# Fitting an antibody to a diguanylate cyclase

An arginine sits in a short loop of the target, just after a glycine, offering a positive charge amid backbone groups available for hydrogen bonding. The target is a diguanylate cyclase from an unclassified Pseudoalteromonas, possibly just one domain of it, and the binder is an antibody Fv, numbered sequentially along each chain. Every structure and outcome here is a prediction, with no binding experiment behind it.

Target: MLMLDVDHFKSVNDRAGHAIGDKVLIAIASTLNNCVRETDSVCRLGGEEFAVILPNIDKDGAEVTAEKIRTAIERTDIPEYTDIYGQVTTSIGIAKAEENETIDTVLTNADKALYLAKESGRNKSVLFIPQDS

Starting design: VH: EVQLQESGPSLVKPSQTLSLTCSVTGDSISFGDWSWIRKFPGNKLEYMGYISDDGSTTYHPSLKSRISITRDTSKNQYYLQLNSVTTEDTATYYCARMSLDYWGQGTSVTVSS VL: DIVLTQSPATLSVTPGDSVSLSCRASQSIKQYLHWYQQKSHESPRLLIKYATTLVSGIPSRFSGSGSGTDFTLSINSVETEDFGMYFCQQSSLLPWTFGGGTKLEIK

Here is the predicted structure of the unmutated complex.
Amino acid sequence: MLMLDVDHFKSVNDRAGHAIGDKVLIAIASTLNNCVRETDSVCRLGGEEFAVILPNIDKDGAEVTAEKIRTAIERTDIPEYTDIYGQVTTSIGIAKAEENETIDTVLTNADKALYLAKESGRNKSVLFIPQDS
Amino acid sequence: EVQLQESGPSLVKPSQTLSLTCSVTGDSISFGDWSWIRKFPGNKLEYMGYISDDGSTTYHPSLKSRISITRDTSKNQYYLQLNSVTTEDTATYYCARMSLDYWGQGTSVTVSS
Amino acid sequence: DIVLTQSPATLSVTPGDSVSLSCRASQSIKQYLHWYQQKSHESPRLLIKYATTLVSGIPSRFSGSGSGTDFTLSINSVETEDFGMYFCQQSSLLPWTFGGGTKLEIK
Repeated sequence: MLMLDVDHFKSVNDRAGHAIGDKVLIAIASTLNNCVRETDSVCRLGGEEFAVILPNIDKDGAEVTAEKIRTAIERTDIPEYTDIYGQVTTSIGIAKAEENETIDTVLTNADKALYLAKESGRNKSVLFIPQDS
Repeated sequence: EVQLQESGPSLVKPSQTLSLTCSVTGDSISFGDWSWIRKFPGNKLEYMGYISDDGSTTYHPSLKSRISITRDTSKNQYYLQLNSVTTEDTATYYCARMSLDYWGQGTSVTVSS
Repeated sequence: DIVLTQSPATLSVTPGDSVSLSCRASQSIKQYLHWYQQKSHESPRLLIKYATTLVSGIPSRFSGSGSGTDFTLSINSVETEDFGMYFCQQSSLLPWTFGGGTKLEIK
């Protein structure tokens, strides 16, 4: 599972207004759908948060997919925004469901990894590691 | 075009507070993250920390007890304070946008009695 | 802290030569490695981000490769304006760290 957050999205709205902020979210959703397989699922969780469900994938494949998505979003030109204010970026948390883990546990682990991605400088993907680090 | 420029004293006495200003033009510091970096004699670079668009800060662990990064969004400026300096704080100080794609020209600071 | 080791410390070449500069990380930093050029009396200039992505406005003779722990900056046909210091920097884990630099100088 990937959990994504648009970097500095409050600032996007403050800078360009909510109408353009909505266009940013639409462009990101379109880019996400273009980066994933037919068997994958893209969900908007609310506001600027998205989830991507990757069935039948290992940790390495999930990290490759996350970096593909991150790069594609950074390269996305958004009318009325990117030429004026620069590129939009995302932070991504990655968690793999281990045996006997609930969906709620996987979501929590992906959210923890997402928080670490933001805290360590944003515009990156982080794989959740379930041990002390 | 985004431009950053450091300003402040070039000489500070040991135990005093080093205070530097970064003036930003061509972008607003209310958006994105803004950094301080220093280069010691001998070409050693150290990432000191940053201030985020919500005003929160993150510092290098070795500096956390004596560093402060603040901002004034109405002046489009952000600031470095480094308390209790020693001669080991002698360096060229840079401000930079956090992606490190735009840097100031640097200001040389010497800590000496 | 993640240590970045750059080699060689100094590289002497003639304009027109092609060169490779090495950066090695003490642990995996995936692709979160960036390359900078610093000429005398100038601030650092970002050349390559995320190991392989050429920054807009940087000449195409610069390229980056590698992932994990071993990274290379390549300059195809060095020009006279390319002489100076080159640094790698990691953004995988706080604190962010820089390599010790490679000096590219005229032979």

Heavy and light residues belong to the antibody. Each round modifies the best design so far and is judged against it.

## The first heavy-chain loop and its neighbours

Problem: Round 1 puts threonine in place of heavy Asp27 and serine in place of light Thr53. What happens?

Solution: The pair is predicted to be damaging. Asp27, in CDR-H1, forms a salt bridge with target Arg15, while Thr53 has no steady contact. Losing the charge may matter, but the variant cannot be placed reliably on the target.

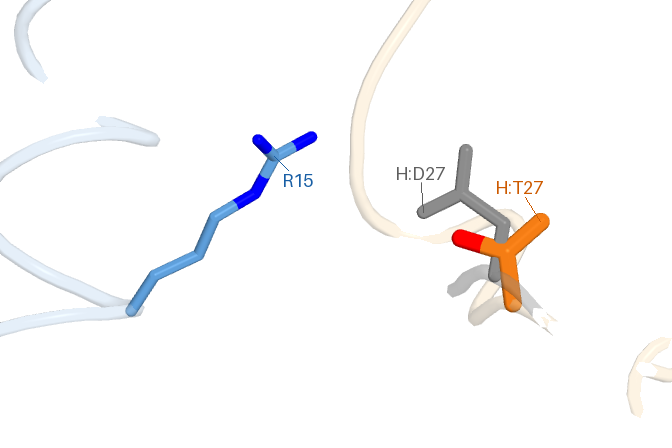
Threonine in place of heavy Asp27 near target Arg15, with the old side chain gray, the new one orange and target residues blue. Throughout, dashed lines are the polar contacts of just the one model drawn; the text counts only contacts that most of the models share.

Problem: What about tyrosine in place of both heavy Phe31 and heavy Asp53?

Solution: Binding is less likely, by the model. Phe31 rests against target Ser11, Asp14 and Arg15, and Asp53, in CDR-H2, hydrogen-bonds to target His8 and Ser11. The variant's position is too uncertain to show what the tyrosines do.

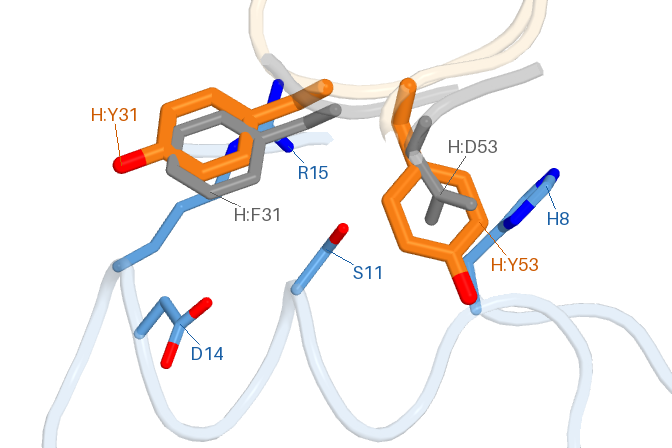
Tyrosines in place of heavy Phe31 and Asp53, with target His8, Ser11, Asp14 and Arg15.

Problem: Round 3 has histidine in place of heavy Phe31, glutamate in place of heavy Asp33, isoleucine in place of heavy Tyr50 and phenylalanine in place of light Trp96. How does it fare?

Solution: It is predicted to be severely damaging, and no dependable pose emerges. Asp33 normally engages target His8 and Arg122, while Tyr50 and Trp96 hydrogen-bond to the backbone of target Glu119 and Ser120, respectively. Isoleucine and phenylalanine lack those hydrogen-bonding groups, though no single substitution can be blamed.

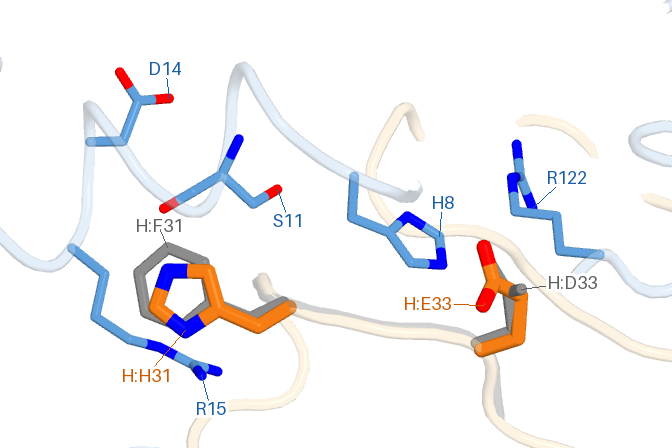
Glutamate in place of heavy Asp33 and histidine in place of heavy Phe31, overlaid on the earlier pose with target His8, Arg15 and Arg122.

## The second heavy-chain loop and the light-chain loops

Problem: What follows from glutamate in place of heavy Asp54 and isoleucine in place of light Leu94?

Solution: The pair is predicted to be highly advantageous and gives the best design so far. Neither acid at heavy 54 holds a steady contact, and isoleucine, in CDR-L3, lies against target Ser120 as leucine did. The contacts do not explain the gain.

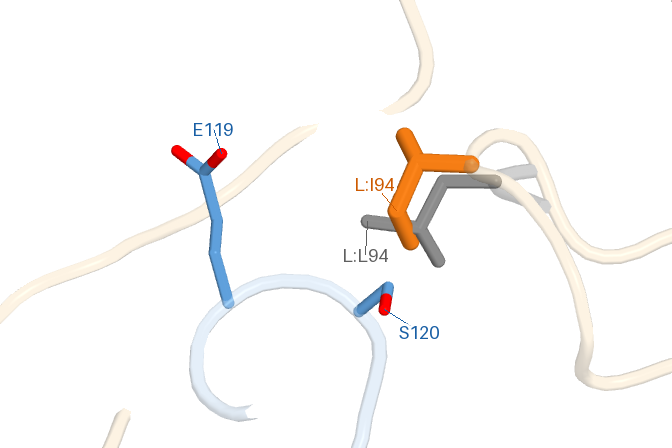
Isoleucine in place of light Leu94, beside target Glu119 and Ser120.

Problem: How does the design respond to tyrosine in place of heavy Asp27 and valine in place of heavy Tyr50?

Solution: It becomes much less likely to bind, by the model. Tyr27 only grazes target Arg15, without the salt bridge, and Val50 loses the hydrogen bond to target Glu119. Light Lys30 also loses its bond to the backbone of target Ser125. These polar losses plausibly add up.

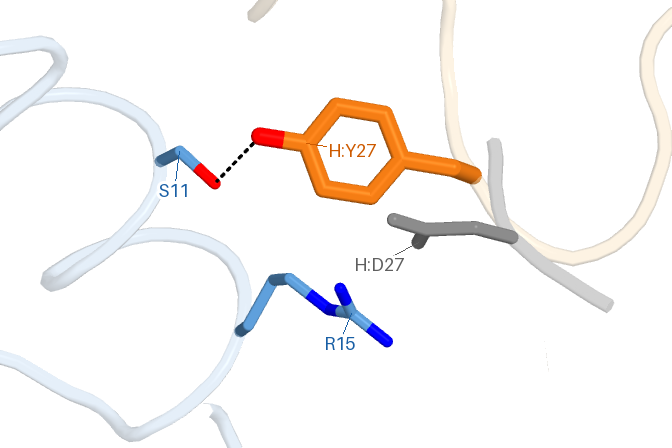
Tyrosine in place of heavy Asp27, near target Ser11 and Arg15.

Problem: Round 6 again puts tyrosine in place of heavy Phe31 and Asp53, now alongside heavy Glu54 and light Ile94. What results?

Solution: This time the pair is predicted to be tolerated, with no real change, and is not kept. Tyr31 still lies against target Ser11 and Arg15 but not Asp14. Tyr53 touches target His8 without aspartate's hydrogen bond. The same substitutions can fare differently in different surroundings.

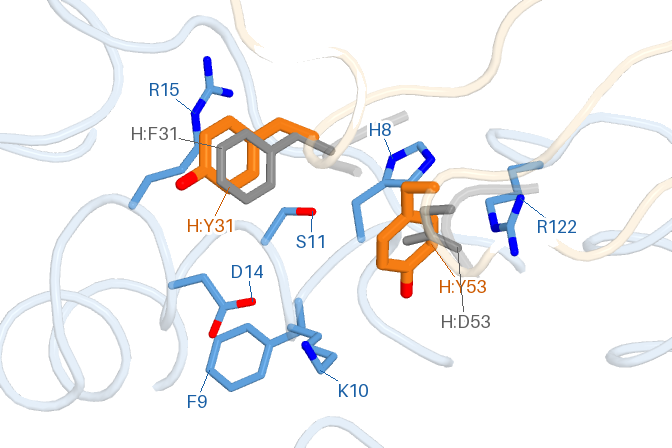
Tyrosines in place of heavy Asp53 and Phe31, with target His8, Ser11, Arg15 and Arg122.

Problem: Consider arginine in place of heavy Ser30, lysine in place of heavy Asp53, serine in place of light Tyr32 and threonine in place of light Ser92. What is the effect?

Solution: The model finds binding far less likely and settles on no reliable pose. Light Tyr32, in CDR-L1, hydrogen-bonds to target Glu67 and Ser125 and leans on Lys124, a span too wide for serine. The new positive charges near target Arg15 and Arg122 may also be unwelcome.

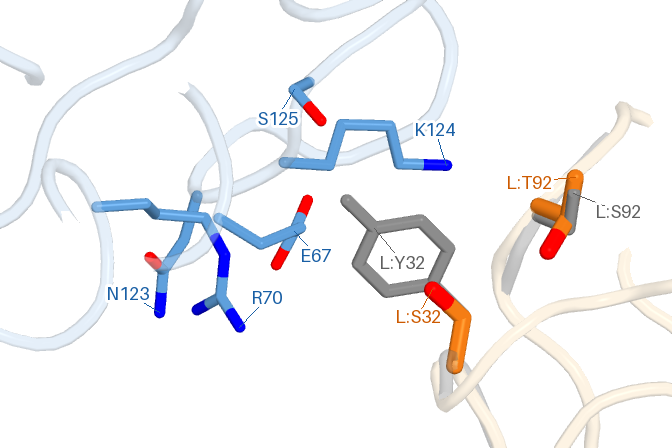
Serine in place of light Tyr32 and threonine in place of light Ser92, overlaid on the earlier pose with target Glu67, Lys124 and Ser125.

Problem: What comes of valine in place of light Ser91 and leucine in place of light Ser92?

Solution: These substitutions are predicted to be advantageous and are carried forward. Both positions hydrogen-bond to target Lys124 through their backbone, so the bonds survive. Light Lys30 gains a salt bridge to target Glu67 and a bond to Ser125, while light Tyr32 trades one bond to target Ser125 for one to Arg70. Light Gln31 and Tyr50 each lose a contact. The benefit may come from this rearrangement.

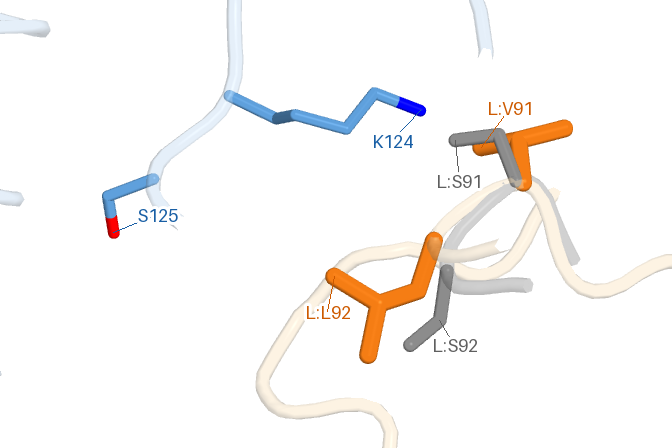
Leucine in place of light Ser92 and valine in place of light Ser91, beside target Lys124 and Ser125.

## Across the heavy and light faces

Problem: How does leucine in place of heavy Phe31 fare with tyrosine in place of light Leu93?

Solution: The prediction is severely damaging. Leu31 gains a backbone bond to target Ser11 and touches Asp14 instead of Arg15. Tyr93 loses leucine's hydrophobic contact with target Leu116, and light Lys30 loses links to target Glu67 and Ser125. New salt bridges elsewhere apparently do not compensate.

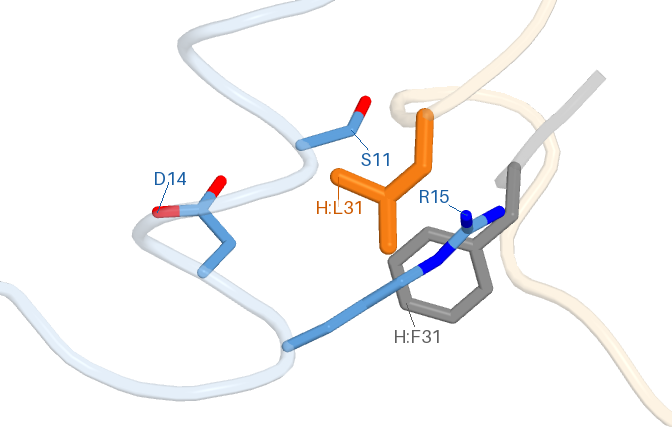
Leucine in place of heavy Phe31, with target Ser11, Asp14 and Arg15.

Problem: And leucine in place of heavy Tyr50, with asparagine in place of heavy Ser52?

Solution: The variant is less likely to bind, by the model. Asn52 merely brushes target Arg122, as serine did. Leu50 gives up the bond to target Glu119, and heavy Asp33 loses its bond to target His8, either of which could contribute.

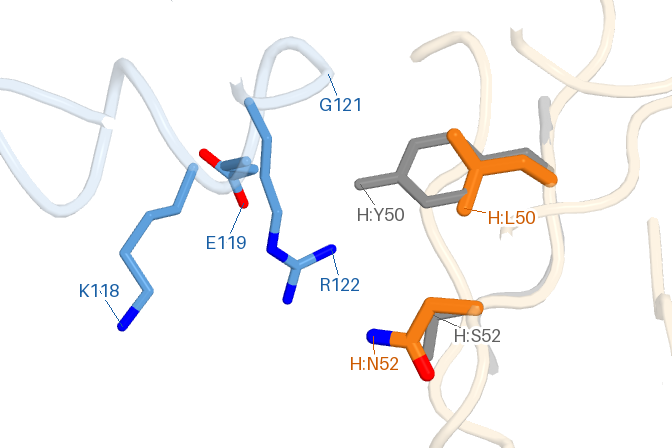
Leucine in place of heavy Tyr50 and asparagine in place of heavy Ser52, near target Glu119 and Arg122.

Problem: Round 11 has serine in place of heavy Met98 and tyrosine in place of light Val91. What happens?

Solution: Together they are predicted to be damaging. Tyr91 keeps its bond to target Lys124 and adds bonds to the backbone of Gly121 and Arg122. However, Ser98, in CDR-H3, loses methionine's contact with target Gly121. Extra hydrogen bonds do not guarantee a gain.

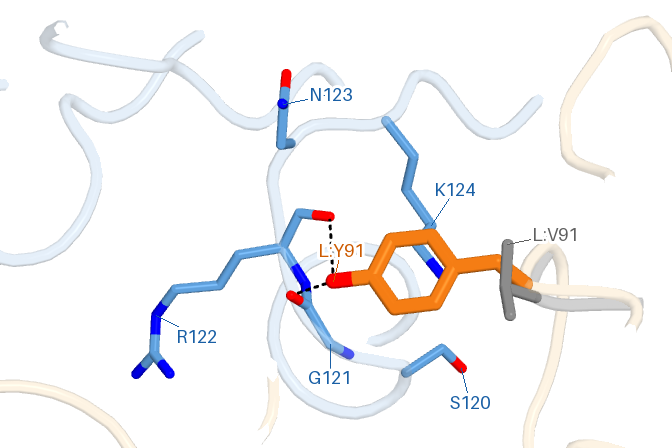
Tyrosine in place of light Val91, with target Gly121, Arg122 and Lys124.

Problem: What does histidine in place of both heavy Asp33 and light Lys30 do?

Solution: It makes binding much less likely, by the model. The salt bridges from Asp33 to target Arg122 and from Lys30 to target Glu63 and Glu67 disappear. The antibody docks differently, with His33 against target Asp60, Gly61 and Val64, and His30 by target Leu116 and Glu119. The original charges probably help orient it.

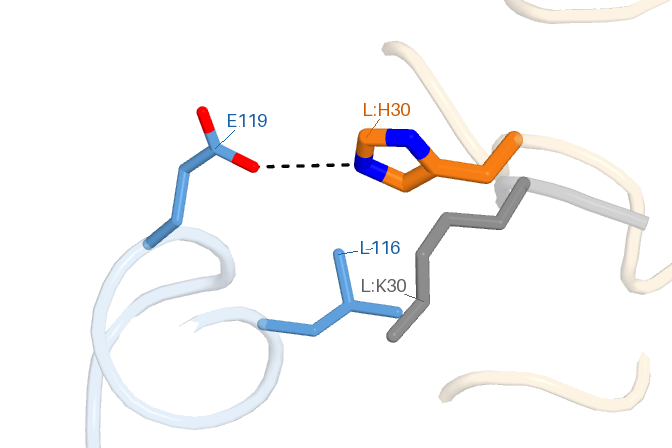
Histidine in place of light Lys30 near target Leu116 and Glu119, with the old binder overlaid on the new pose.

Problem: What about lysine in place of heavy Thr58 and arginine in place of light Tyr32?

Solution: Severe damage is predicted, and the pose becomes uncertain. Thr58 normally touches target Glu119, while Tyr32 bonds to target Glu67, Arg70 and Ser125. Arginine might suit Glu67, but it would bring positive charge close to target Arg70 and Lys124.

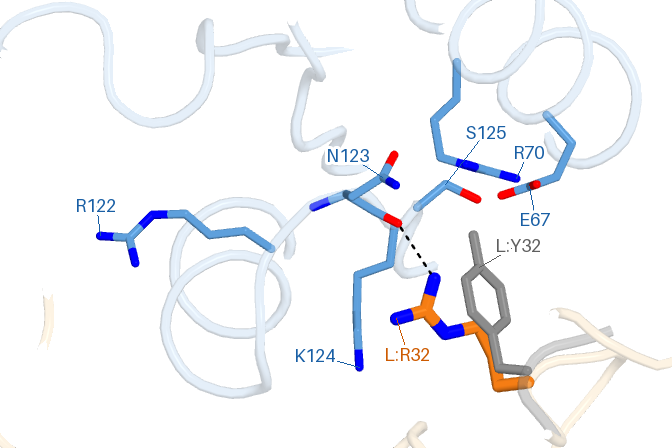
Arginine in place of light Tyr32, overlaid on the earlier pose with target Glu67, Arg70, Lys124 and Ser125.

## The loops around target His8 and Arg122

Problem: Round 14 puts aspartate in place of heavy Gly32, tyrosine in place of heavy Asp53, serine in place of light Val91 and methionine in place of light Ile94. What results?

Solution: The set is predicted to be advantageous and becomes the best design so far. Tyr53 exchanges hydrogen bonds for packing against target His8 and Arg122, both good partners for an aromatic ring. Asp32 grazes target His8, and Ser91 and Met94 preserve their predecessors' contacts. Heavy Phe31 gains a backbone bond to target Ser11, and heavy Asp33 now also packs against target His8. The credit belongs to the set.

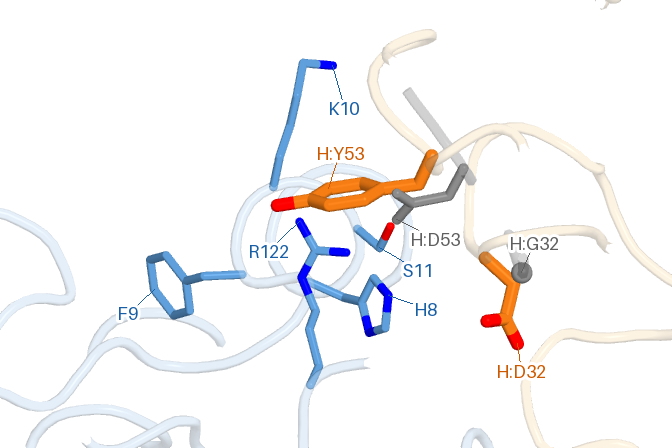
Tyrosine in place of heavy Asp53 and aspartate in place of heavy Gly32, with target His8, Ser11 and Arg122.

Problem: What follows from glutamate in place of heavy Asp27 and aspartate in place of heavy Ser52?

Solution: The pair is predicted to be tolerated, about level with the best design so far, and is not kept. Glu27 loses the salt bridge to target Arg15 while Asp52 gains one to target Arg122, so the effects may cancel.

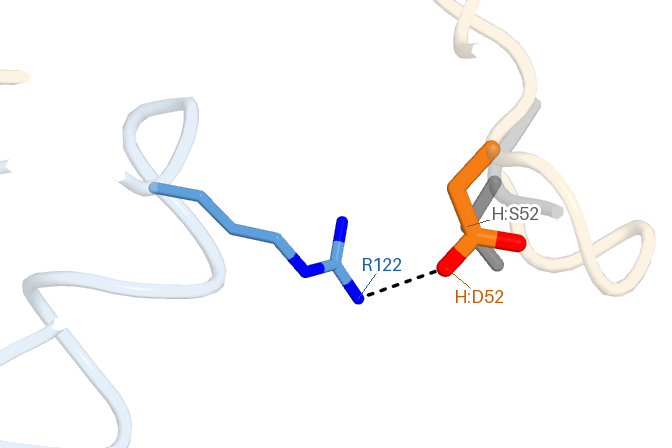
Aspartate in place of heavy Ser52, beside target Arg122.

Problem: How does phenylalanine in place of heavy Tyr50 fare with leucine in place of heavy Glu54?

Solution: By the model, binding is less likely. Phe50 touches target Glu119 but lacks the hydroxyl to bond to its backbone. Leu54 brushes target Lys10 instead of Arg122, and light Trp96 loses contact with target Gly121. The missing hydroxyl is a plausible cause, though it is not tested alone.

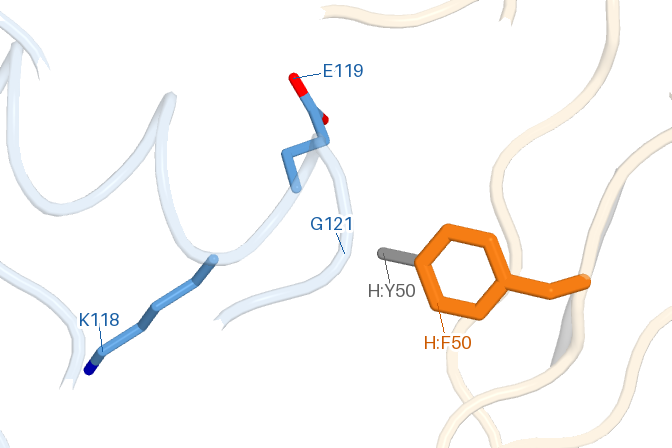
Phenylalanine in place of heavy Tyr50, with target Lys118, Glu119 and Gly121.

Problem: Round 17 has tyrosine in place of heavy Asp27, methionine in place of heavy Phe31, proline in place of heavy Asp33 and glutamine in place of light Tyr32. What is the effect?

Solution: It is predicted to be severely damaging, with no trustworthy pose. The acids that pair with target Arg15 and Arg122 are gone, as are the rings that rest on target Ser11 and Lys124. Their separate costs cannot be untangled.

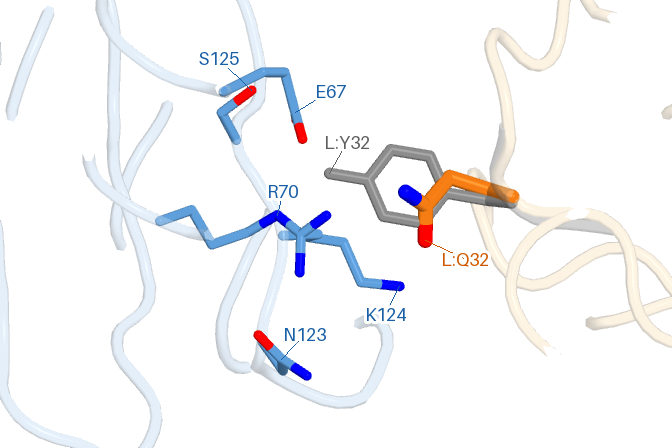
Glutamine in place of light Tyr32, overlaid on the earlier pose with target Glu67, Arg70, Lys124 and Ser125.

## The whole interface

The round 14 design is the best overall. It has a confidently modelled interface and is far more likely to bind than the start, by the model. Its new residues are heavy Asp32, Tyr53 and Glu54, and light Leu92 and Met94.

Final design: VH: EVQLQESGPSLVKPSQTLSLTCSVTGDSISFDDWSWIRKFPGNKLEYMGYISYEGSTTYHPSLKSRISITRDTSKNQYYLQLNSVTTEDTATYYCARMSLDYWGQGTSVTVSS VL: DIVLTQSPATLSVTPGDSVSLSCRASQSIKQYLHWYQQKSHESPRLLIKYATTLVSGIPSRFSGSGSGTDFTLSINSVETEDFGMYFCQQSLLMPWTFGGGTKLEIK

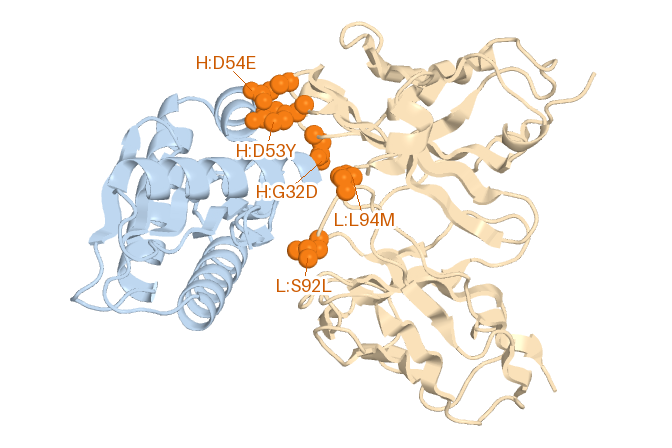
The final complex, with the target pale blue, the binder pale orange and side chains that differ from the start as orange spheres.

The predictions favor complementary charges on both chains: aspartate at heavy 33 for target Arg122 and His8, aspartate at heavy 27 for target Arg15, and lysine at light 30 for target Glu63 and Glu67. They favor tyrosine at light 32, spanning target Glu67, Arg70, Lys124 and Ser125. Heavy Tyr50 and light Trp96 supply hydrogen bonds to the backbone of the target's Glu119 and Ser120.

The preferred packing comes from an aromatic ring at heavy 31, methionine at heavy 98 and leucine at light 93. Light 91, 92 and 94 bond through their backbone and allow some variety, while heavy 53 can take aspartate or, in suitable surroundings, tyrosine.

Because substitutions came in groups, these preferences are inferences. The model's outcomes argue most consistently against replacing heavy Asp33, heavy Tyr50 or light Tyr32, and against removing several charged anchors at once.